# An antibody Fv against the DWNN domain of PQT3-like

The binder covers a surface of strands, adjoining loops and part of a helix, where exposed hydrophobic side chains lie among polar and charged ones. This surface belongs to the DWNN domain of the E3 ubiquitin ligase PQT3-like from Arabidopsis thaliana. All structures and outcomes described here are computed predictions, and none has been measured.

Target sequence: IYYKFKSARDYDTIAMDGPFISVGILKDKIFETKHLGTGKDLDIVVSNAQTNEEYLDEAMLIPKNTSVLIRRVP

Starting Fv: VH: EVQLVQSGAEVKKPGASVKVSCKASGYTFTNNLMHWVRQAPGQGLEWIGYIYPNNGDTTYARKFQGRVTMTADTSTSTVYMELSSLRSEDTAVYYCARPYGFSGAEFAYWGQGTLVTVSS VL: DVQVTQSPSSLSASVGDRVTITCRSSQSSTLYGKYEYLSWYLHKPGKAPQLLIYEASKRASGVPDRFSGSGSGTDFTLTISSLQPEDFATYYCQQLSSSSWTFGQGTKVEIK

Backbone model:
């Protein structure tokens, strides 16, 4: 998975154990990697970088090699 | 409204190939996986594989690896499934299907089905 | 390979009956996290399958509330609380596990 925050210049990557990752697991990995903490006061919204559609159900699956955008929300 | 419209019935001889089409409408074609599922007479449903029209990536069930090829044409919003080296066991109704949302695990929308008959 | 087994393979019931169908898988779908990737479908001859339940317990759009799903891990249940004439069909469960979409063998619900 290629991800970046809206203001970031370049994409980073997240390693995957298979052809898909759930939105919930992806969020957890981004929180851990960027040291965003585990508090309930901050969440992120994951969207598809090509279509801008938001992944609102944490059970949704994101295929390998997908690029996503990350937006912080309160 | 989401619609998946498949090509018509096919009759083939053993050893031939068949290419079934699935034309999508009512959503952004490149946003969702498109799956193929079949049902042989008197049998249950069987998953064949999927294509991601966004980038052309495919995954095929082990049983079909080497005999199936899926492609997408974004200009016509159409997915194709080609099955080669046909056998009588490949006689089935073939369906395209897609999930809710972007990449769900469920098959929420289905094409009407395409009967492929393989007979000698 | 993932094995998905439904029980029973067929049953006879009357309108108004409570029907329970079970689905057992050789693997949990938790390999993609804690979410249950188990779906249920209704299928009638000559028609495309119809999604009833997804994520083990979520009812698909337009599906009557007499249909409910439950279970977790490897054991799942579809319940029809009061069988209607349109519910006589074959029912399939389907699981995503290990990058494989696997259907159960089906359960035929017939009129008594």

The prefixes H: and L: mark the antibody's heavy and light chains, each numbered sequentially, and unprefixed residues belong to the target. At the start, both chains meet F20, CDR-H3 pairs with the backbone of L61, and CDR-L1 reaches S22, E58 and A59. Each mutant is made from and compared with the current lead, initially the starting Fv.

## 1. H:104 and H:105

Two CDR-H3 substitutions come together: G to L at position H:104 and A to P at position H:105. The glycine has no stable partner, and the alanine only grazes L61. The pair is predicted to be neutral. Leucine reaches M60 and proline rests on L61, but lost light-chain contacts with G24 and A59 may offset these gains.

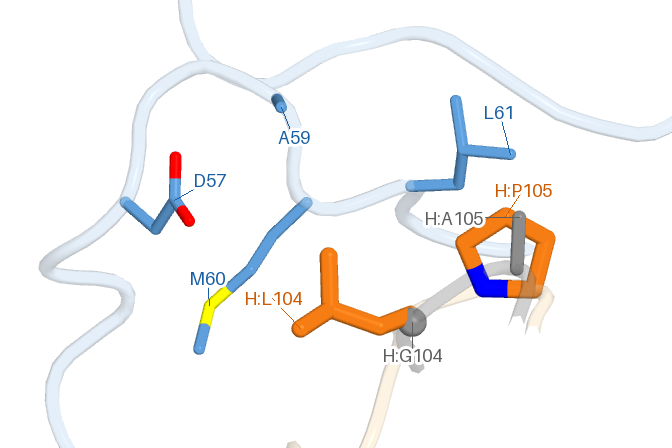
G to L at H:104 and A to P at H:105 near A59, M60 and L61, with old side chains gray, new ones orange and target residues blue. In every panel, a dashed line is a polar contact in that particular model; some don't hold up in repeat predictions, and the text doesn't count them.

## 2. H:54

In CDR-H2, N to T at position H:54 replaces a hydrogen-bond partner of Q50. The predicted effect is negligible. Threonine hardly reaches Q50, suggesting that this bond contributes little here.

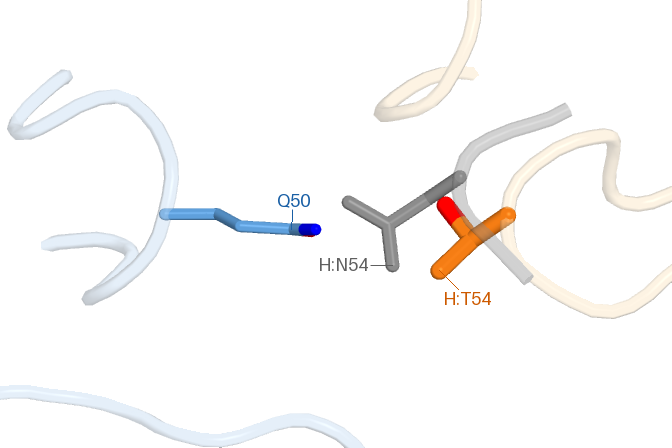
N to T at H:54, beside Q50.

## 3. H:102 and L:35

This mutant combines F to S at position H:102 with Y to N at position L:35. The CDR-H3 phenylalanine lies against Y55, while the CDR-L1 tyrosine covers S22, G24, E58 and A59 and hydrogen-bonds to E58. The predicted effect is negative. No reliable binding geometry emerges; lost aromatic packing is a plausible cause, though neither substitution can be blamed individually.

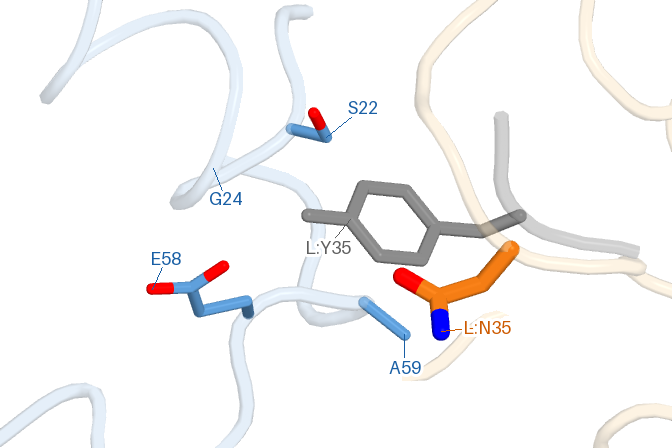
Y to N at L:35, with S22, G24, E58 and A59.

## 4. H:103

S to V at position H:103 alters the CDR-H3 residue that touches L61 and bonds to its backbone through both main chain and hydroxyl. The substitution is predicted to be neutral. Valine keeps the main-chain bond and contacts F20, L61 and P63. The binder shifts, however, and losing contacts with Q50 and T51 may cancel the benefit.

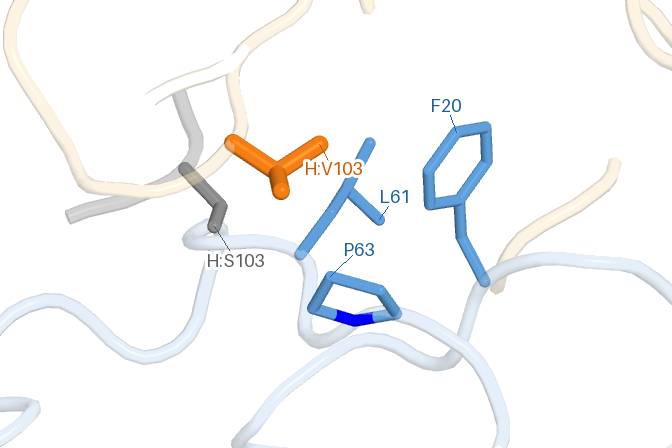
S to V at H:103, with F20, L61 and P63.

## 5. L:32

In CDR-L1, Y to T at position L:32 replaces a residue that lies on F20 and L61 and bonds through its backbone to S22. The prediction is essentially unchanged. Threonine meets I25, and new CDR-H2 contacts with K64 may compensate for reduced packing on F20 and the loss of the H:S103 main-chain bond.

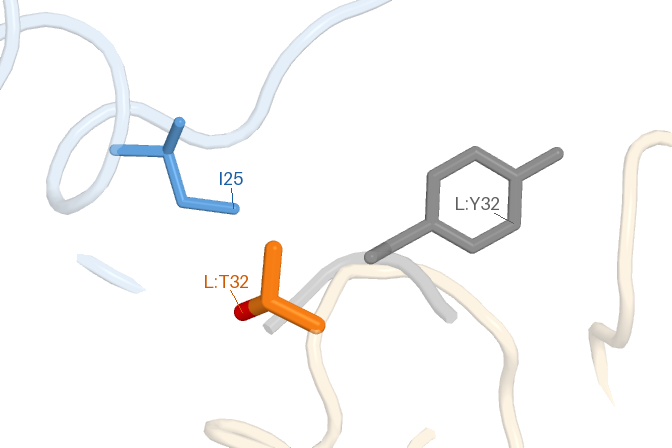
Y to T at L:32 near I25, with the old binder superimposed on the new pose.

## 6. H:54 and L:99

N to Q at position H:54 accompanies S to W at position L:99, in CDR-L3. The asparagine bonds to Q50, and the serine merely brushes P19. Together they are predicted to be slightly beneficial, and this mutant becomes the current lead. Glutamine retains the Q50 bond, while tryptophan spreads over P19, F20 and L61. Added hydrophobic burial may help, but the two contributions cannot be separated here.

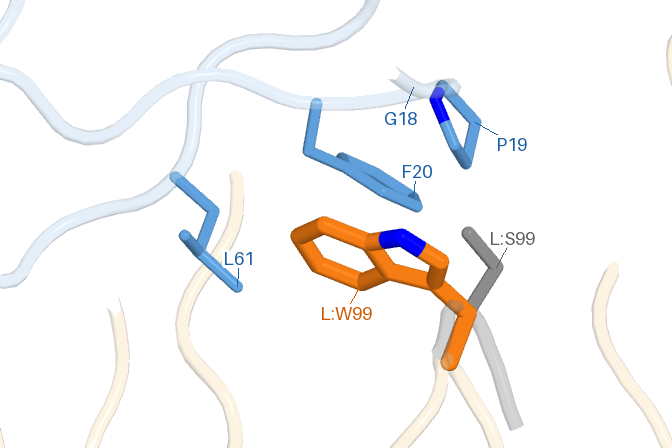
S to W at L:99, with G18, P19, F20 and L61.

## 7. L:99

W to M at position L:99 exchanges the ring covering P19, F20 and L61 for a flexible chain. The predicted effect is neutral, so tryptophan stays. Methionine still covers P19 and F20, which suggests that aromaticity is unnecessary at this site.

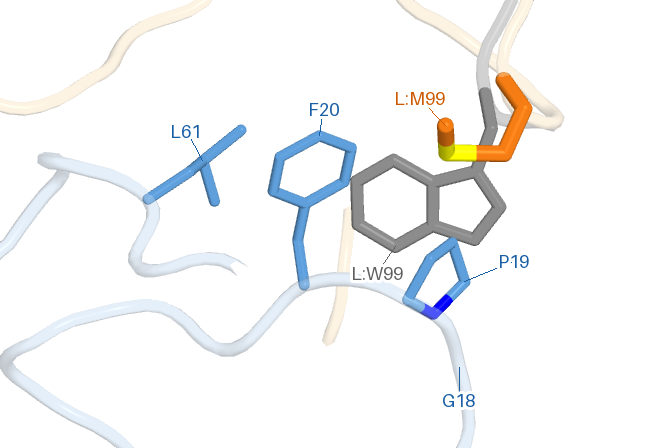
W to M at L:99, with G18, P19, F20 and L61.

## 8. H:54

Q to H at position H:54 replaces the amide bonded to Q50. Little change is predicted. Histidine bonds to the backbone of N65, while H:T30 and H:N31 take up Q50, so this polar region appears to allow alternative networks.

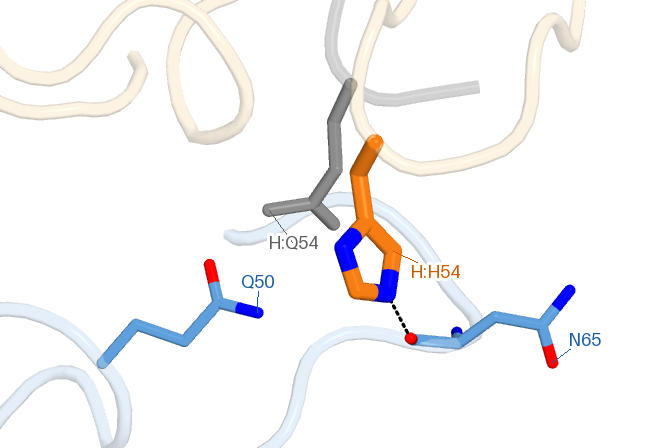
Q to H at H:54, with Q50 and N65.

## 9. H:33

In CDR-H1, L to W at position H:33 enlarges a side chain that rests on F20. The predicted effect is positive, and the substitution joins the current lead. Tryptophan spans F20, L61, I62 and P63, and nearby H:T28 and H:N31 gain contacts. The broad indole probably covers this hydrophobic strand surface more completely than leucine can.

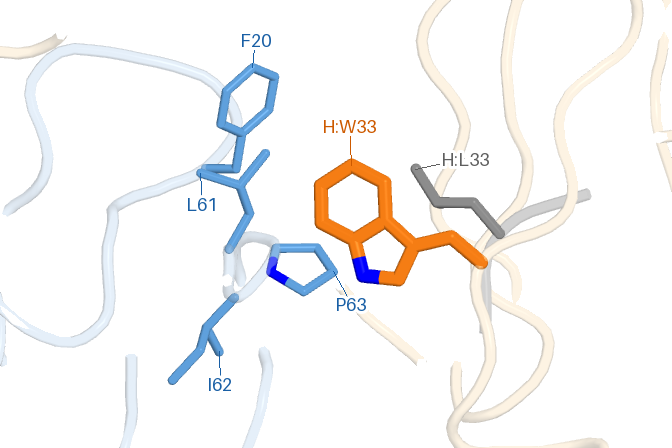
L to W at H:33, with F20, L61, I62 and P63.

## 10. H:103

S to Y at position H:103 puts a ring in place of the serine bonded to the L61 backbone. This is predicted to be strongly deleterious. Tyrosine keeps the main-chain bond, contacts Y55, L61 and P63, and bonds to N48, but H:N31 loses its own N48 bond and H:T28 leaves T51 and E53. The bulky ring may displace CDR-H1, although the contacts alone do not explain so large a penalty.

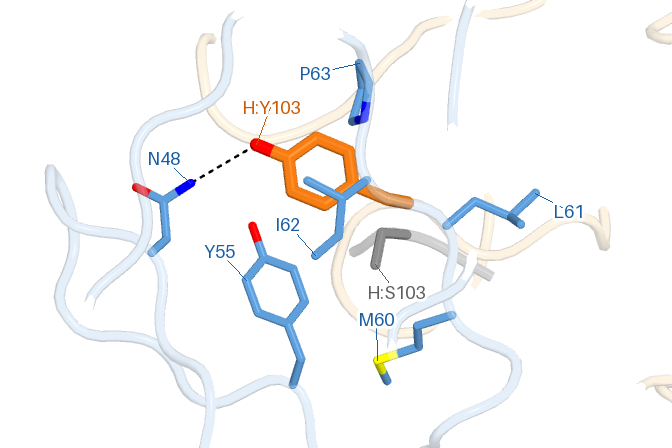
S to Y at H:103, with N48, Y55, L61 and P63.

## 11. H:103 and H:104

S to G at position H:103 is paired with G to L at position H:104. The serine bonds to the L61 backbone, whereas the original glycine has no lasting contact. The mutant is predicted to be neutral. The main-chain bond survives, as it needs no side chain, and leucine again reaches M60 without evident benefit.

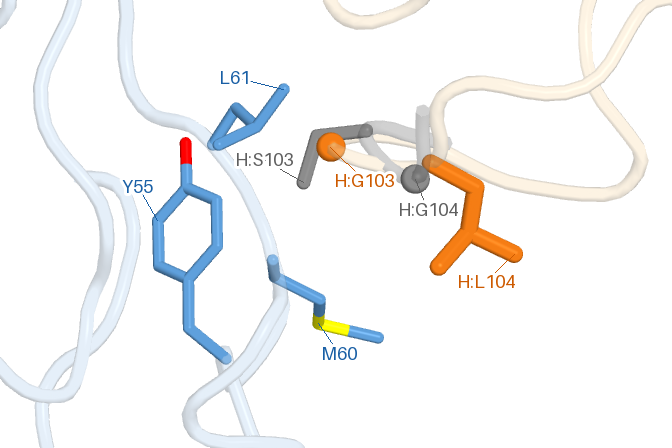
S to G at H:103 and G to L at H:104, with Y55, M60 and L61.

## 12. H:54

Q to N at position H:54 restores the starting residue. In the current lead, glutamine lies against Q50 and bonds to both N48 and Q50. The reversion is predicted to be deleterious. Asparagine bonds only to Q50, and the CDR-H1 contacts rearrange. Glutamine's extra methylene probably provides useful reach, at least with H:W33 present; the neutral threonine and histidine mutants both had leucine at H:33.

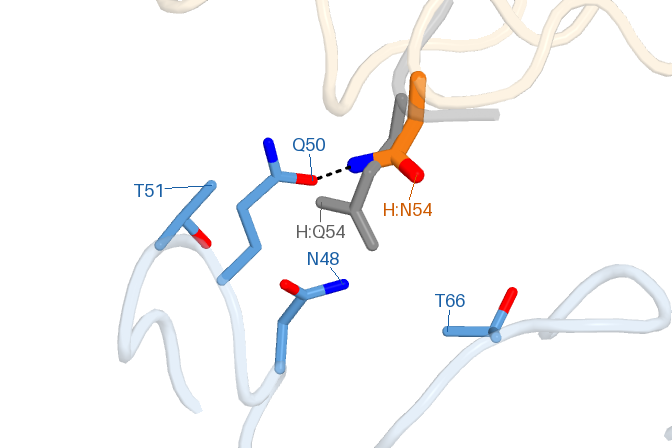
Q to N at H:54, with N48, Q50, T51 and T66.

## 13. L:99

W to Y at position L:99 shrinks the ring that now covers D17, G18, P19 and F20. No appreciable effect is predicted. Tyrosine keeps all but D17, so, as with methionine, covering P19 and F20 seems sufficient.

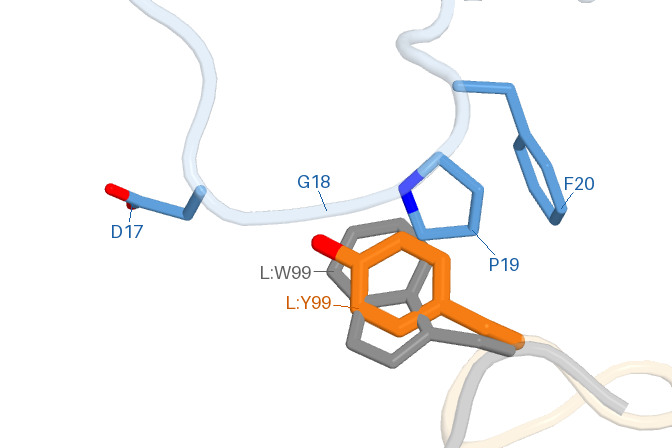
W to Y at L:99, with D17, G18, P19 and F20.

## 14. L:32

Y to W at position L:32 replaces a tyrosine that now bonds to D17 and touches D17 and I25. The predicted effect is neutral. Tryptophan lies across F20, I21, S22, I25 and L61, yet fares like the small threonine earlier, implying that size matters little here.

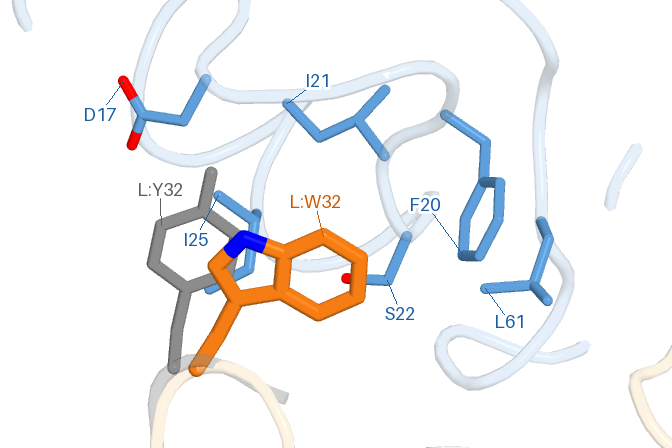
Y to W at L:32, with D17, F20, I21, S22, I25 and L61.

## 15. H:57

In CDR-H2, D to I at position H:57 removes a carboxylate that lies against K64 and forms a salt bridge with it. The predicted effect is slightly positive, and isoleucine enters the current lead. It stays against K64, while L:Y35 regains G24. An exposed salt bridge often yields little after desolvation, so nonpolar contact with the lysine's methylenes may serve a little better.

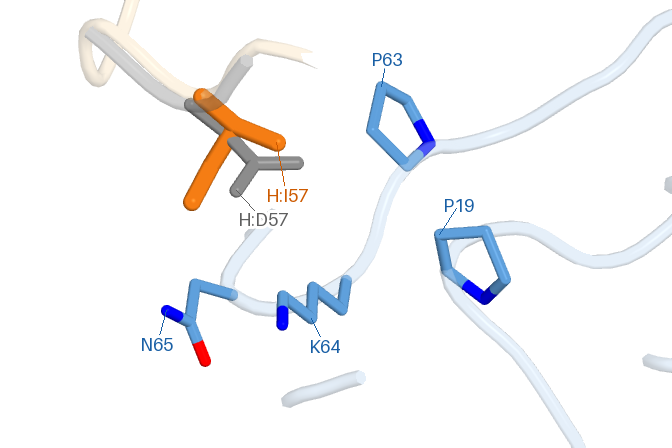
D to I at H:57, with P19, P63, K64 and N65.

## 16. H:103

S to G at position H:103, now alone, removes the hydroxyl bonded to the L61 backbone. The substitution is predicted to be neutral. Glycine preserves the main-chain pairing, and the hydroxyl appears dispensable, as valine also suggests.

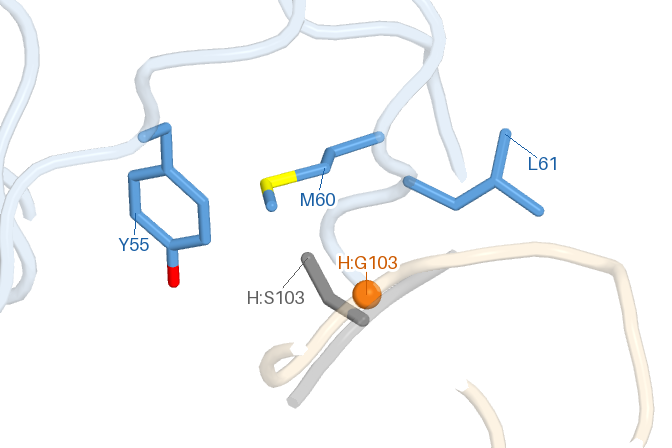
S to G at H:103, with Y55, M60 and L61.

## 17. H:105

A to F at position H:105 enlarges a residue in only marginal contact with L61. The prediction hardly moves. Phenylalanine reaches A59 and L61, but H:S103 loses its side-chain bond and L:Y32 its D17 bond and I25 contact, perhaps an even trade.

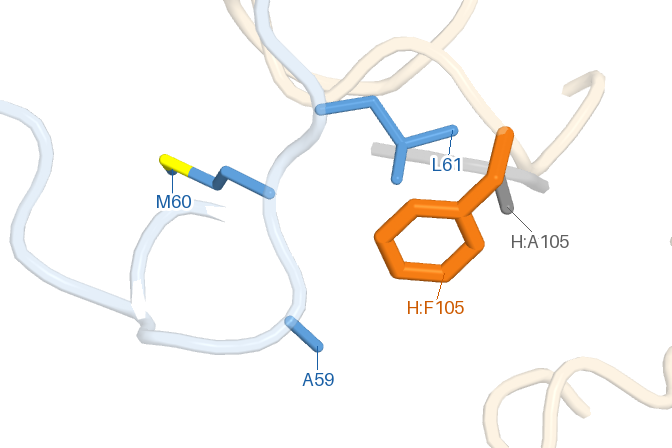
A to F at H:105, with A59, M60 and L61.

## 18. L:35 and L:101

Y to T at position L:35 comes with W to K at position L:101. The tyrosine covers S22, G24, E58 and A59 and bonds to E58; the CDR-L3 tryptophan lies on F20 and L61. The predicted effect is strongly negative, and the binder cannot be placed with confidence. Losing both rings and bringing a charge to a hydrophobic patch are likely causes, though their shares are unknown.

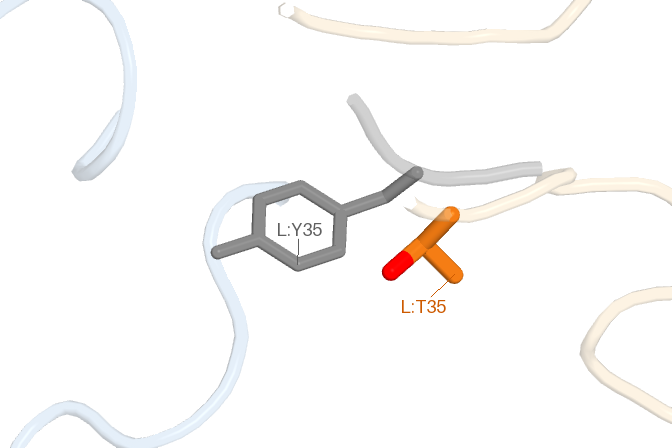
Y to T at L:35, with the old binder superimposed on the new pose and no target residue near enough to draw.

## 19. L:96

In CDR-L3, L to V at position L:96 shortens a side chain that meets F20. This is predicted to be neutral. Valine scarcely reaches the ring, but L:L31 gains contact with it and may compensate.

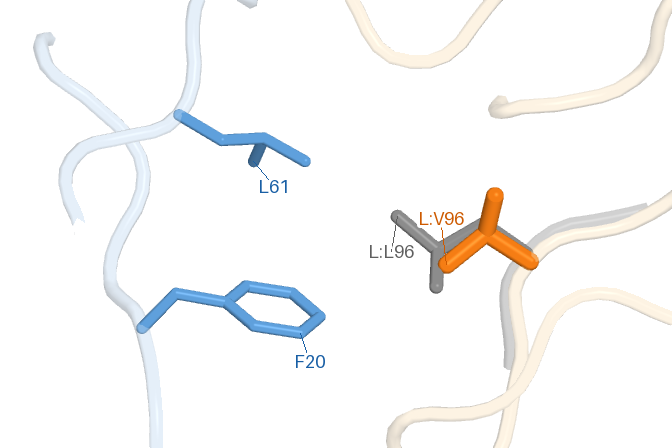
L to V at L:96, with F20 and L61.

## The resulting design

The best design is mutant 15, which carries L to W at position H:33, N to Q at position H:54, D to I at position H:57 and S to W at position L:99. It is predicted to be far better than the starting Fv, and its interface is modelled with moderate confidence.

Final Fv: VH: EVQLVQSGAEVKKPGASVKVSCKASGYTFTNNWMHWVRQAPGQGLEWIGYIYPQNGITTYARKFQGRVTMTADTSTSTVYMELSSLRSEDTAVYYCARPYGFSGAEFAYWGQGTLVTVSS VL: DVQVTQSPSSLSASVGDRVTITCRSSQSSTLYGKYEYLSWYLHKPGKAPQLLIYEASKRASGVPDRFSGSGSGTDFTLTISSLQPEDFATYYCQQLSSWSWTFGQGTKVEIK

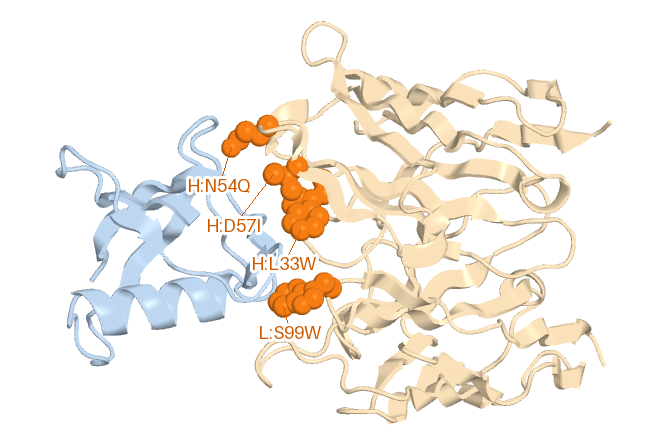
The final complex, with the target pale blue, the binder pale orange and side chains that differ from the start as orange spheres.

## What this target wants from a binder

The predictions favor broad hydrophobic cover over F20, L61, I62 and P63. Tryptophan at H:33 gives the clearest single gain. At L:99, tryptophan, tyrosine and methionine serve about equally over P19 and F20. The aromatics at L:35, L:101 and H:102 appear worth keeping, though the evidence comes only from paired substitutions.

Around this patch, the predictions favor glutamine over asparagine at H:54, reaching N48 and Q50 once H:W33 is present, and slightly favor isoleucine over aspartate at H:57, against K64. At H:103, whose main chain pairs with L61, they accept compact glycine, serine or valine.

The changes to avoid are tyrosine at H:103 and the replacement of interface aromatics in pairs by polar or charged residues. Extra packing from H:104, H:105 or L:32 brings no predicted advantage, so an added contact should always be weighed against what the rest of the interface gives up.